Substitutions in a nanobody designed against a Blastococcus HNH endonuclease

The starting design was a 114-residue nanobody, modelled against an HNH endonuclease from Blastococcus, possibly one domain of a larger protein. All structures and binding outcomes here were computed; none was measured.

Target sequence: MPADVRQLVIDRDGHACRRCGAPLPGGRGGSVHHRIPRGMGGTSWAGIHSPALLVLLCGDGTTGCHGHLEANRSAALRLGWLLSRHLFGIDPSDIPLRWDDRPARVYLHHDGTVTHDRPASGSGQ

Starting nanobody: QVQLVESGGGLVQAGGSLRLSCAASGSISNFELMGWYRQAPGKQRELVAAIIYEWNILYADSVKGRFTLSRDNAKNTVYLQMNSLKPEDTAVYYCNVTKDTPYWGQGTQVTVSS

Numbering runs sequentially along each chain, not by an antibody scheme. The nanobody gripped a target loop with its framework: Tyr37 and Trp104 lay against target Phe88, Tyr37 also hydrogen-bonded to that residue's backbone, and Leu47 met target Ile90. CDR1 reached target Ser84 and Leu87, CDR3 covered His86, and CDR2 stretched from the helix bearing Leu77 and Arg78 to Pro96 and Arg98. Each variant was built on, and compared with, the best design so far. All substitutions were in the nanobody.

The first variant changed CDR2 leucine 58 to valine, where the leucine rested against target Ile90 and Asp94. Predicted binding was essentially unchanged. The shorter valine reached only Asp94, suggesting that the Ile90 contact was dispensable.

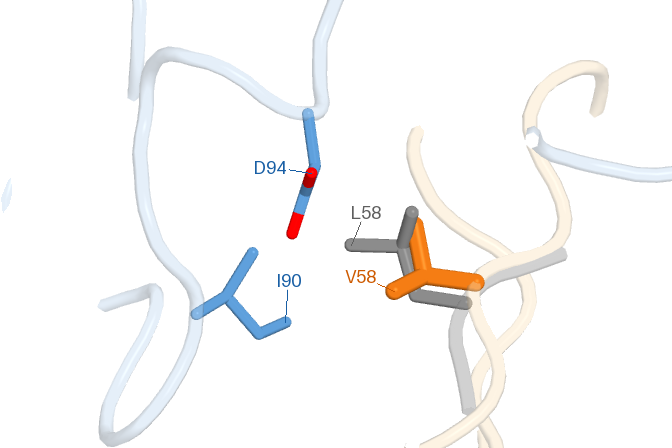
Leucine 58 to valine beside target Ile90 and Asp94, with the old side chain gray, the new one orange and target residues blue. Only one of the repeated predictions is pictured each time, with dashes for its possible hydrogen bonds; the text goes by what most predictions agree on, which may be fewer bonds.

In CDR3, aspartate 100, whose backbone hydrogen-bonded to target His86, was changed to threonine. The variant scored level with the starting design. Threonine only grazed His86, and nanobody Pro102 lost contact with that histidine, apparently at little cost.

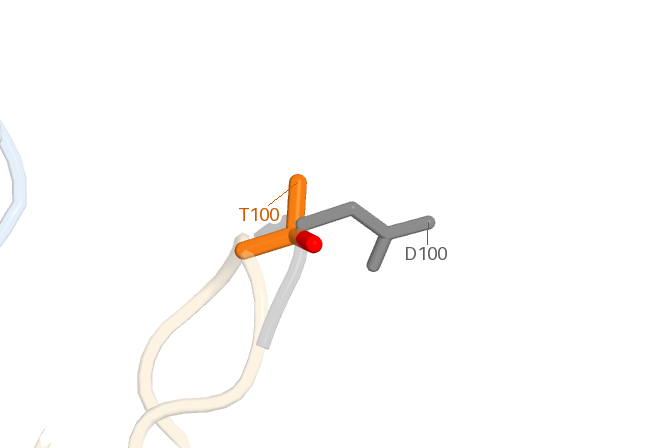
Aspartate 100 to threonine, with no target residue near enough to draw.

Changing asparagine 30 to aspartate altered a CDR1 residue with no stable target contact. No shift in affinity was expected. The new negative charge found no partner either.

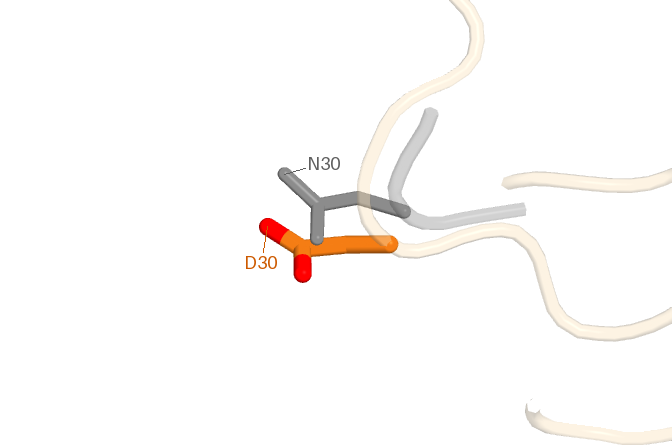
Asparagine 30 to aspartate, with no target residue within drawing range.

CDR3 threonine 101, also without a lasting contact, was changed to histidine. This was computed to be neutral, and the larger ring likewise failed to engage the target.

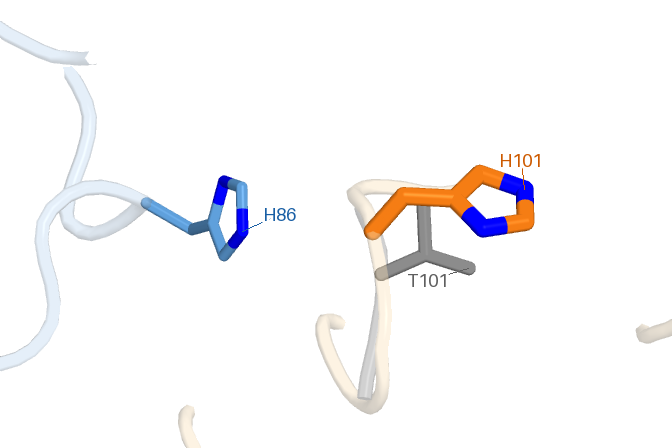
Threonine 101 to histidine, shown with target His86.

Changing aspartate 100 to leucine revisited the residue whose backbone bonded to target His86. Predicted binding held steady. Leucine just brushed His86, while nanobody framework Arg45 gained contact with target Phe88. As with threonine, losing the hydrogen bond seemed tolerable.

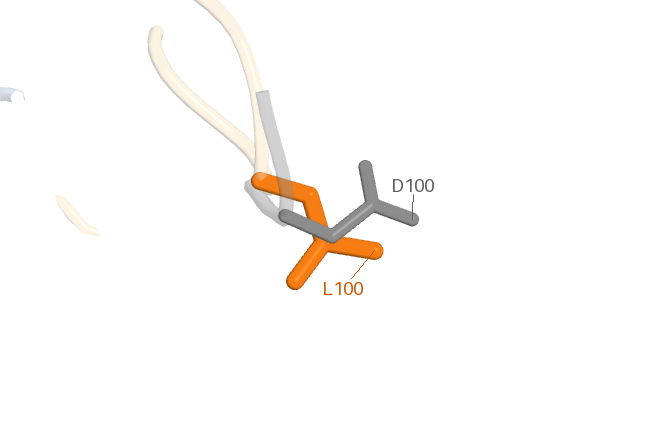
Aspartate 100 to leucine, with no target residue close enough to appear.

One variant combined glutamate 32 to tryptophan in CDR1 with tyrosine 53 to methionine and tryptophan 55 to alanine in CDR2. Glu32 had hydrogen-bonded to target Ser84, Tyr53 had leaned on Leu77 and Arg78, and Trp55 had covered Arg78, Pro96 and Arg98. The combination scored about the same as the start. Trp32 lay against target Ser84 and Leu87, and Ala55 hardly reached Arg98. Met53 met Arg78, Ile95 and Pro96, and its backbone bonded to Arg98. Gains and losses may have cancelled.

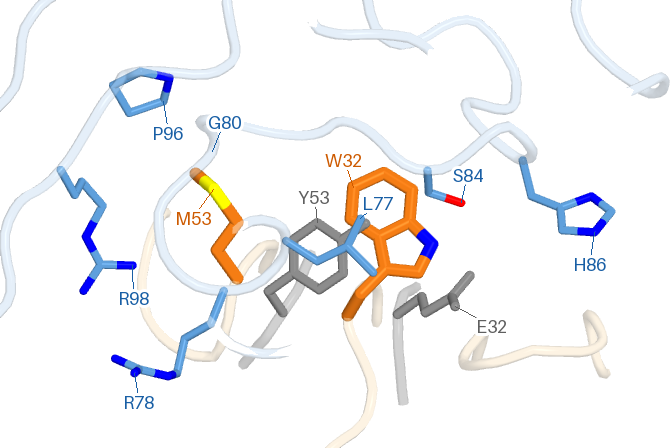
Tyrosine 53 to methionine and glutamate 32 to tryptophan, with target residues including Leu77, Arg78, Ser84 and Arg98.

Another joined tyrosine 53 to leucine, leucine 58 to valine and CDR3 proline 102 to leucine. The original residues touched target Leu77 and Arg78, Ile90 and Asp94, and His86, respectively. Together the substitutions were predicted to impair binding, and the nanobody could no longer be placed reliably. Val58 had been harmless alone, so suspicion fell on the other two or on the combination.

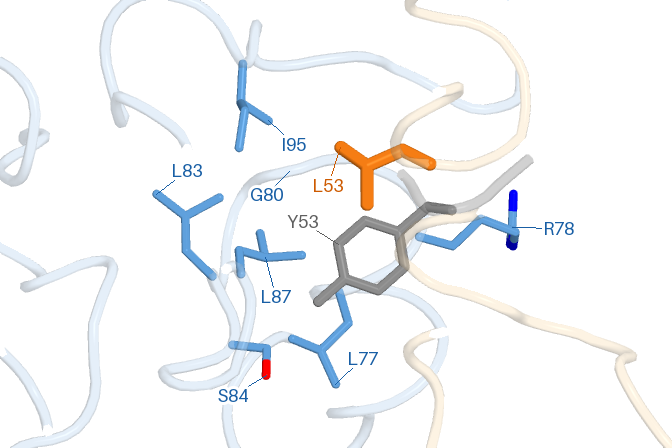
Tyrosine 53 to leucine, with target residues including Leu77, Arg78, Leu87 and Ile95.

CDR2 asparagine 56, which skimmed target Asp94, Ile95 and Pro96, was changed to tyrosine. Expected affinity stayed where it was. The tyrosine lay against Pro96 and hydrogen-bonded to the Asp94 backbone and to target Tyr107, while nanobody Pro102 left target His86. Added contacts did not guarantee a gain.

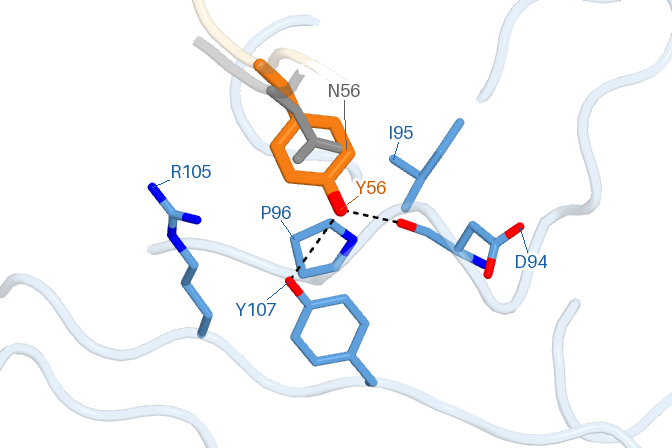
Asparagine 56 to tyrosine among target Asp94, Ile95, Pro96, Arg105 and Tyr107.

Leucine 58, against target Ile90 and Asp94, was next changed to methionine. The computed effect was negligible. Methionine kept both contacts, and although a few others appeared elsewhere, this position seemed indifferent to the exact hydrophobic shape.

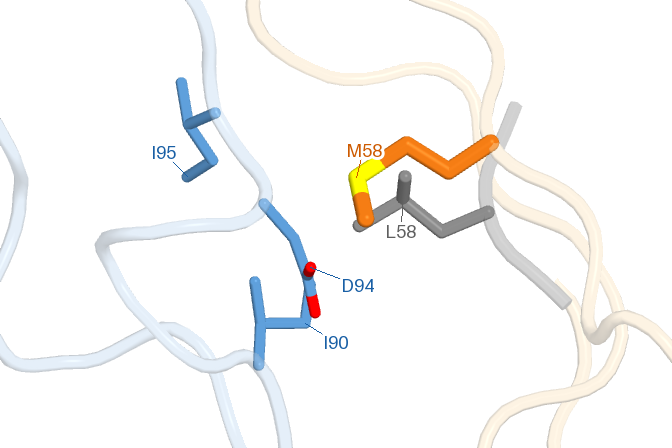
Leucine 58 to methionine beside target Ile90, Asp94 and Ile95.

Changing proline 102 to leucine on its own replaced a residue resting on target His86. The variant scored on a par with the start. Leucine turned to target Phe88 instead, perhaps trading one ring contact for another. This left Leu53 as the likeliest cause of the earlier decline.

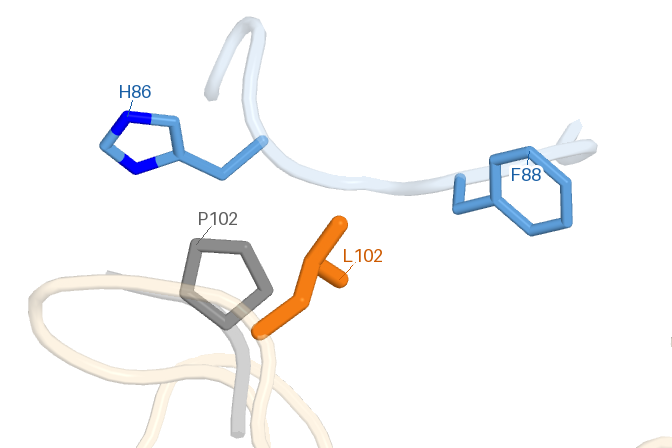
Proline 102 to leucine with target His86 and Phe88.

Tyrosine 53 to isoleucine, leucine 58 to threonine and proline 102 to glutamate were then combined, again replacing the residues against target Leu77 and Arg78, Ile90 and Asp94, and His86. This was computed to be strongly unfavorable. No dependable binding geometry emerged, and the blame could not be assigned to one substitution.

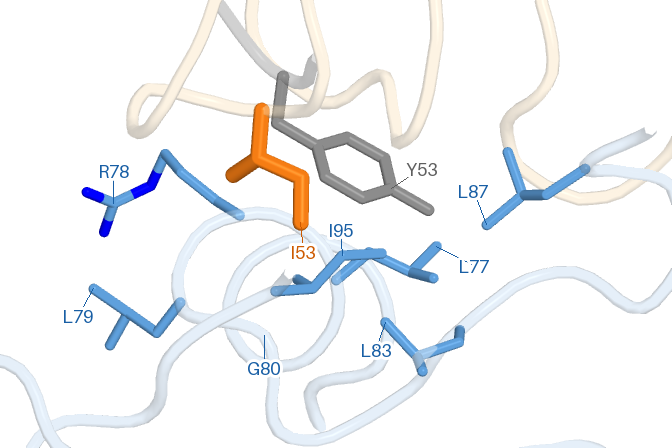
Tyrosine 53 to isoleucine, with target residues including Leu77, Arg78, Leu79 and Ile95.

Changing tyrosine 53 to lysine, alone, removed the ring lying against target Leu77 and Arg78. It was expected to reduce affinity sharply, and the nanobody's placement was again uncertain. A positive charge probably suited neither the hydrophobic surface nor the nearby arginines. Methionine had been tolerated alongside other substitutions, so the site may need a long, uncharged side chain rather than strictly a ring.

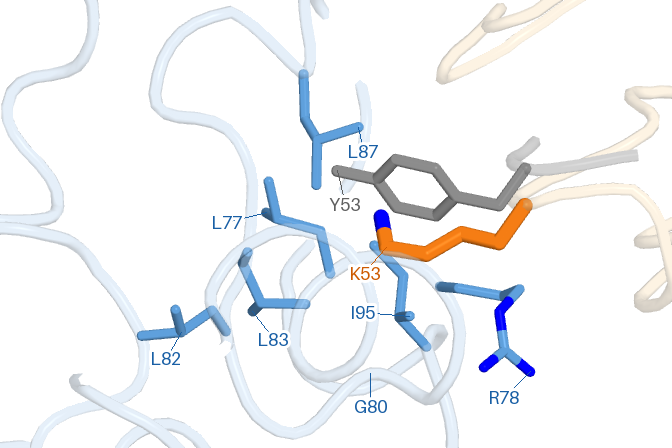
Tyrosine 53 to lysine, with target residues including Leu77, Arg78, Leu83 and Ile95.

CDR3 threonine 98, in contact with target His86, was changed to valine. This was predicted to improve binding, and the variant replaced the start as the best design so far. Valine kept the His86 contact, while nanobody Ile52 lost touch with target Ile90. The contacts did not explain the gain, though a methyl group is plausibly easier to bury than a hydroxyl.

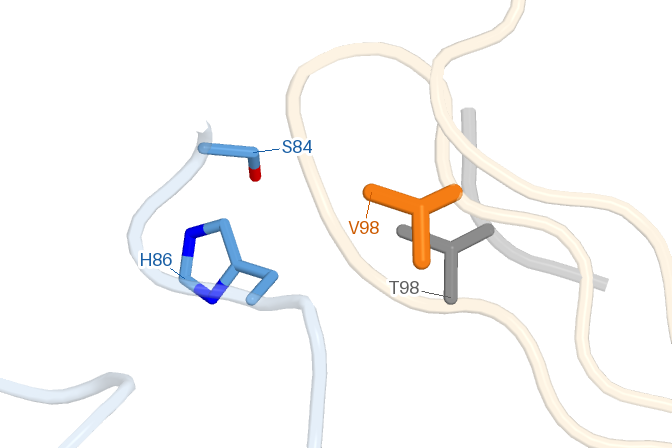
Threonine 98 to valine with target Ser84 and His86.

With Val98 in place, tryptophan 55 to aspartate, asparagine 56 to isoleucine and aspartate 100 to glutamate were introduced together. In this background Trp55 lay against target Arg78, Leu79 and Arg98, Asn56 grazed Ile95 and Pro96, and Asp100 grazed His86. The variant scored above the best design so far, and all three substitutions were carried forward. Asp55 formed salt bridges with target Arg98 and Arg105, Ile56 settled against Pro96 and Arg98, and the Glu100 backbone bonded to His86. Nanobody Ile52 also regained target Ile90. Charge pairing and hydrophobic contact may both have helped, but no substitution was tested alone.

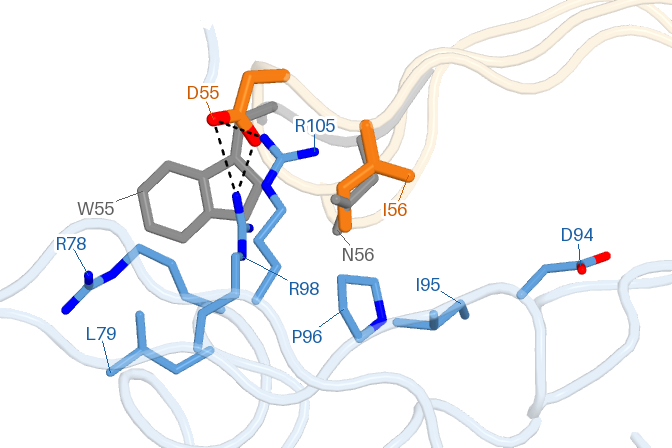
Tryptophan 55 to aspartate and asparagine 56 to isoleucine, with target residues including Arg78, Pro96, Arg98 and Arg105.

CDR2 isoleucine 52, against target Ile90, was changed to phenylalanine. Predicted affinity hardly moved, and the substitution was not kept. The ring met target Leu87 and Ile95 while nanobody Leu33 picked up Ile90, apparently an even exchange of hydrophobic contacts.

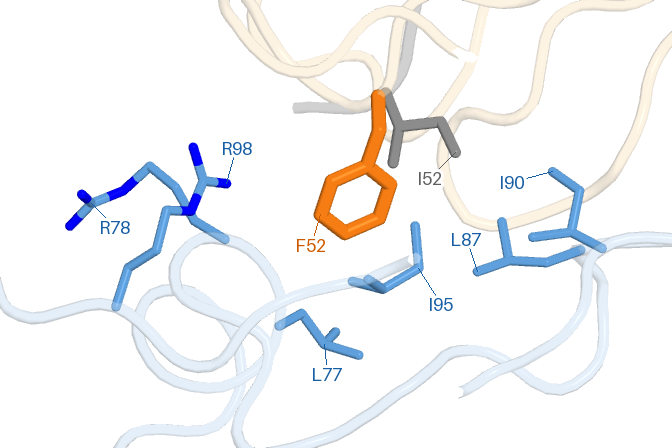
Isoleucine 52 to phenylalanine, with target residues including Leu87, Ile90 and Ile95.

Isoleucine 56, resting against target Pro96 and Arg98, was changed to tryptophan. This was computed to be unfavorable, so isoleucine stayed. Tryptophan touched Pro96 and Arg105 but not Arg98. Its double ring may have fitted poorly beside the Asp55 salt bridges, although the smaller tyrosine had been tolerated before they existed.

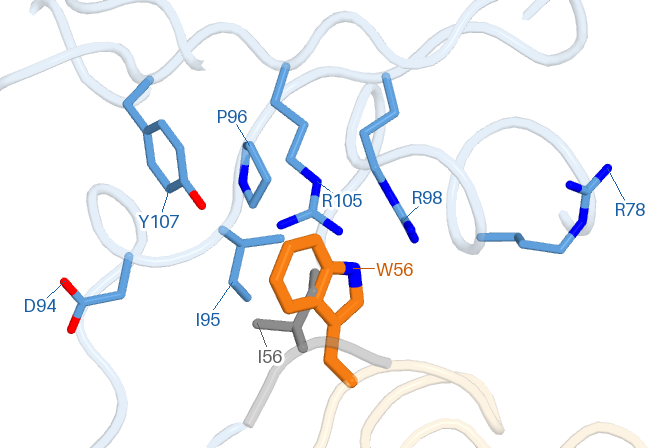
Isoleucine 56 to tryptophan, with target residues including Pro96, Arg98, Arg105 and Tyr107.

In CDR1, glutamate 32, hydrogen-bonded to target Ser84, was changed to glutamine. The substitution was expected to enhance affinity and was kept. Glutamine bonded to the backbones of target Leu77, Leu82 and Ser84 and lay against Leu83 and Leu87. Its amide can donate hydrogen bonds to backbone carbonyls, which charged glutamate cannot, and this probably explained the gain. Nanobody Tyr53 shifted from target Leu77 to Leu79 and the Gly80 backbone, and Asp55 gave up its bridge to Arg98.

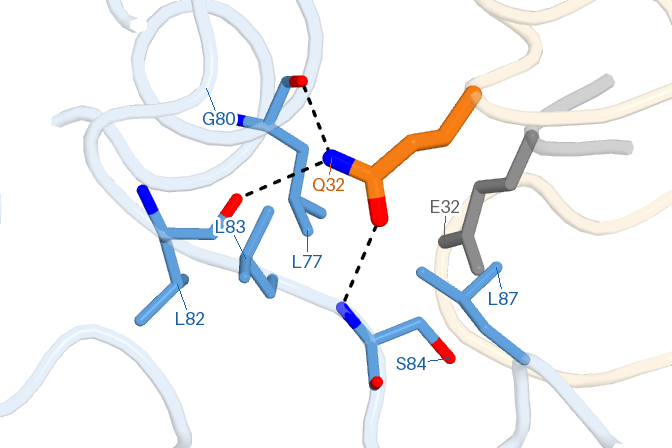
Glutamate 32 to glutamine among target Leu77, Gly80, Leu82, Leu83, Ser84 and Leu87.

That variant was the best overall, carrying Gln32, Asp55, Ile56, Val98 and Glu100. It scored far above the start, with a confidently predicted interface. In the final model, nanobody Glu54 paired with target Arg98, Asp55 with Arg105 and Glu100 with Arg73, while nanobody Val98 lay against target Leu87.

Final nanobody: QVQLVESGGGLVQAGGSLRLSCAASGSISNFQLMGWYRQAPGKQRELVAAIIYEDIILYADSVKGRFTLSRDNAKNTVYLQMNSLKPEDTAVYYCNVVKETPYWGQGTQVTVSS

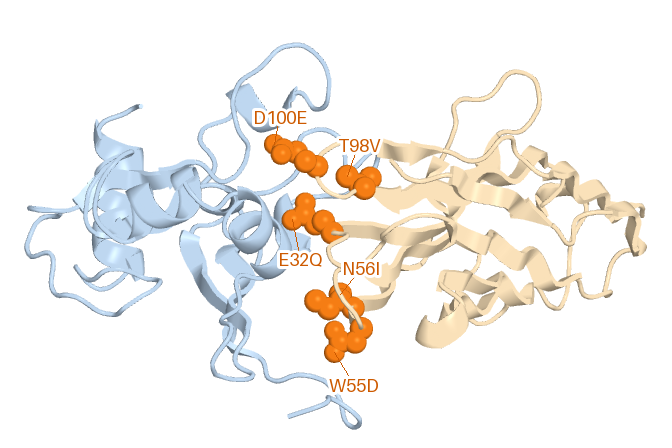
The whole final complex, with the target pale blue, the nanobody pale orange and side chains differing from the start as orange spheres.

Against this target, the predictions favored hydrophobic cover for its Leu87, Phe88 and Ile90, supplied by nanobody Leu33, Tyr37, Leu47 and Val98. They favored a neutral amide at nanobody position 32 to bond with the target backbone, and tyrosine at 53 to span the surface from target Arg78 to Pro96. Acidic residues at 54, 55 and 100 complemented the target's arginines, and isoleucine at 56 suited its Pro96, though their individual contributions were not isolated. Positions 30, 52, 58, 101 and 102 tolerated the single substitutions tried, without benefit. The predictions argued against lysine at 53, tryptophan at 56 and, less certainly, leucine or isoleucine at 53.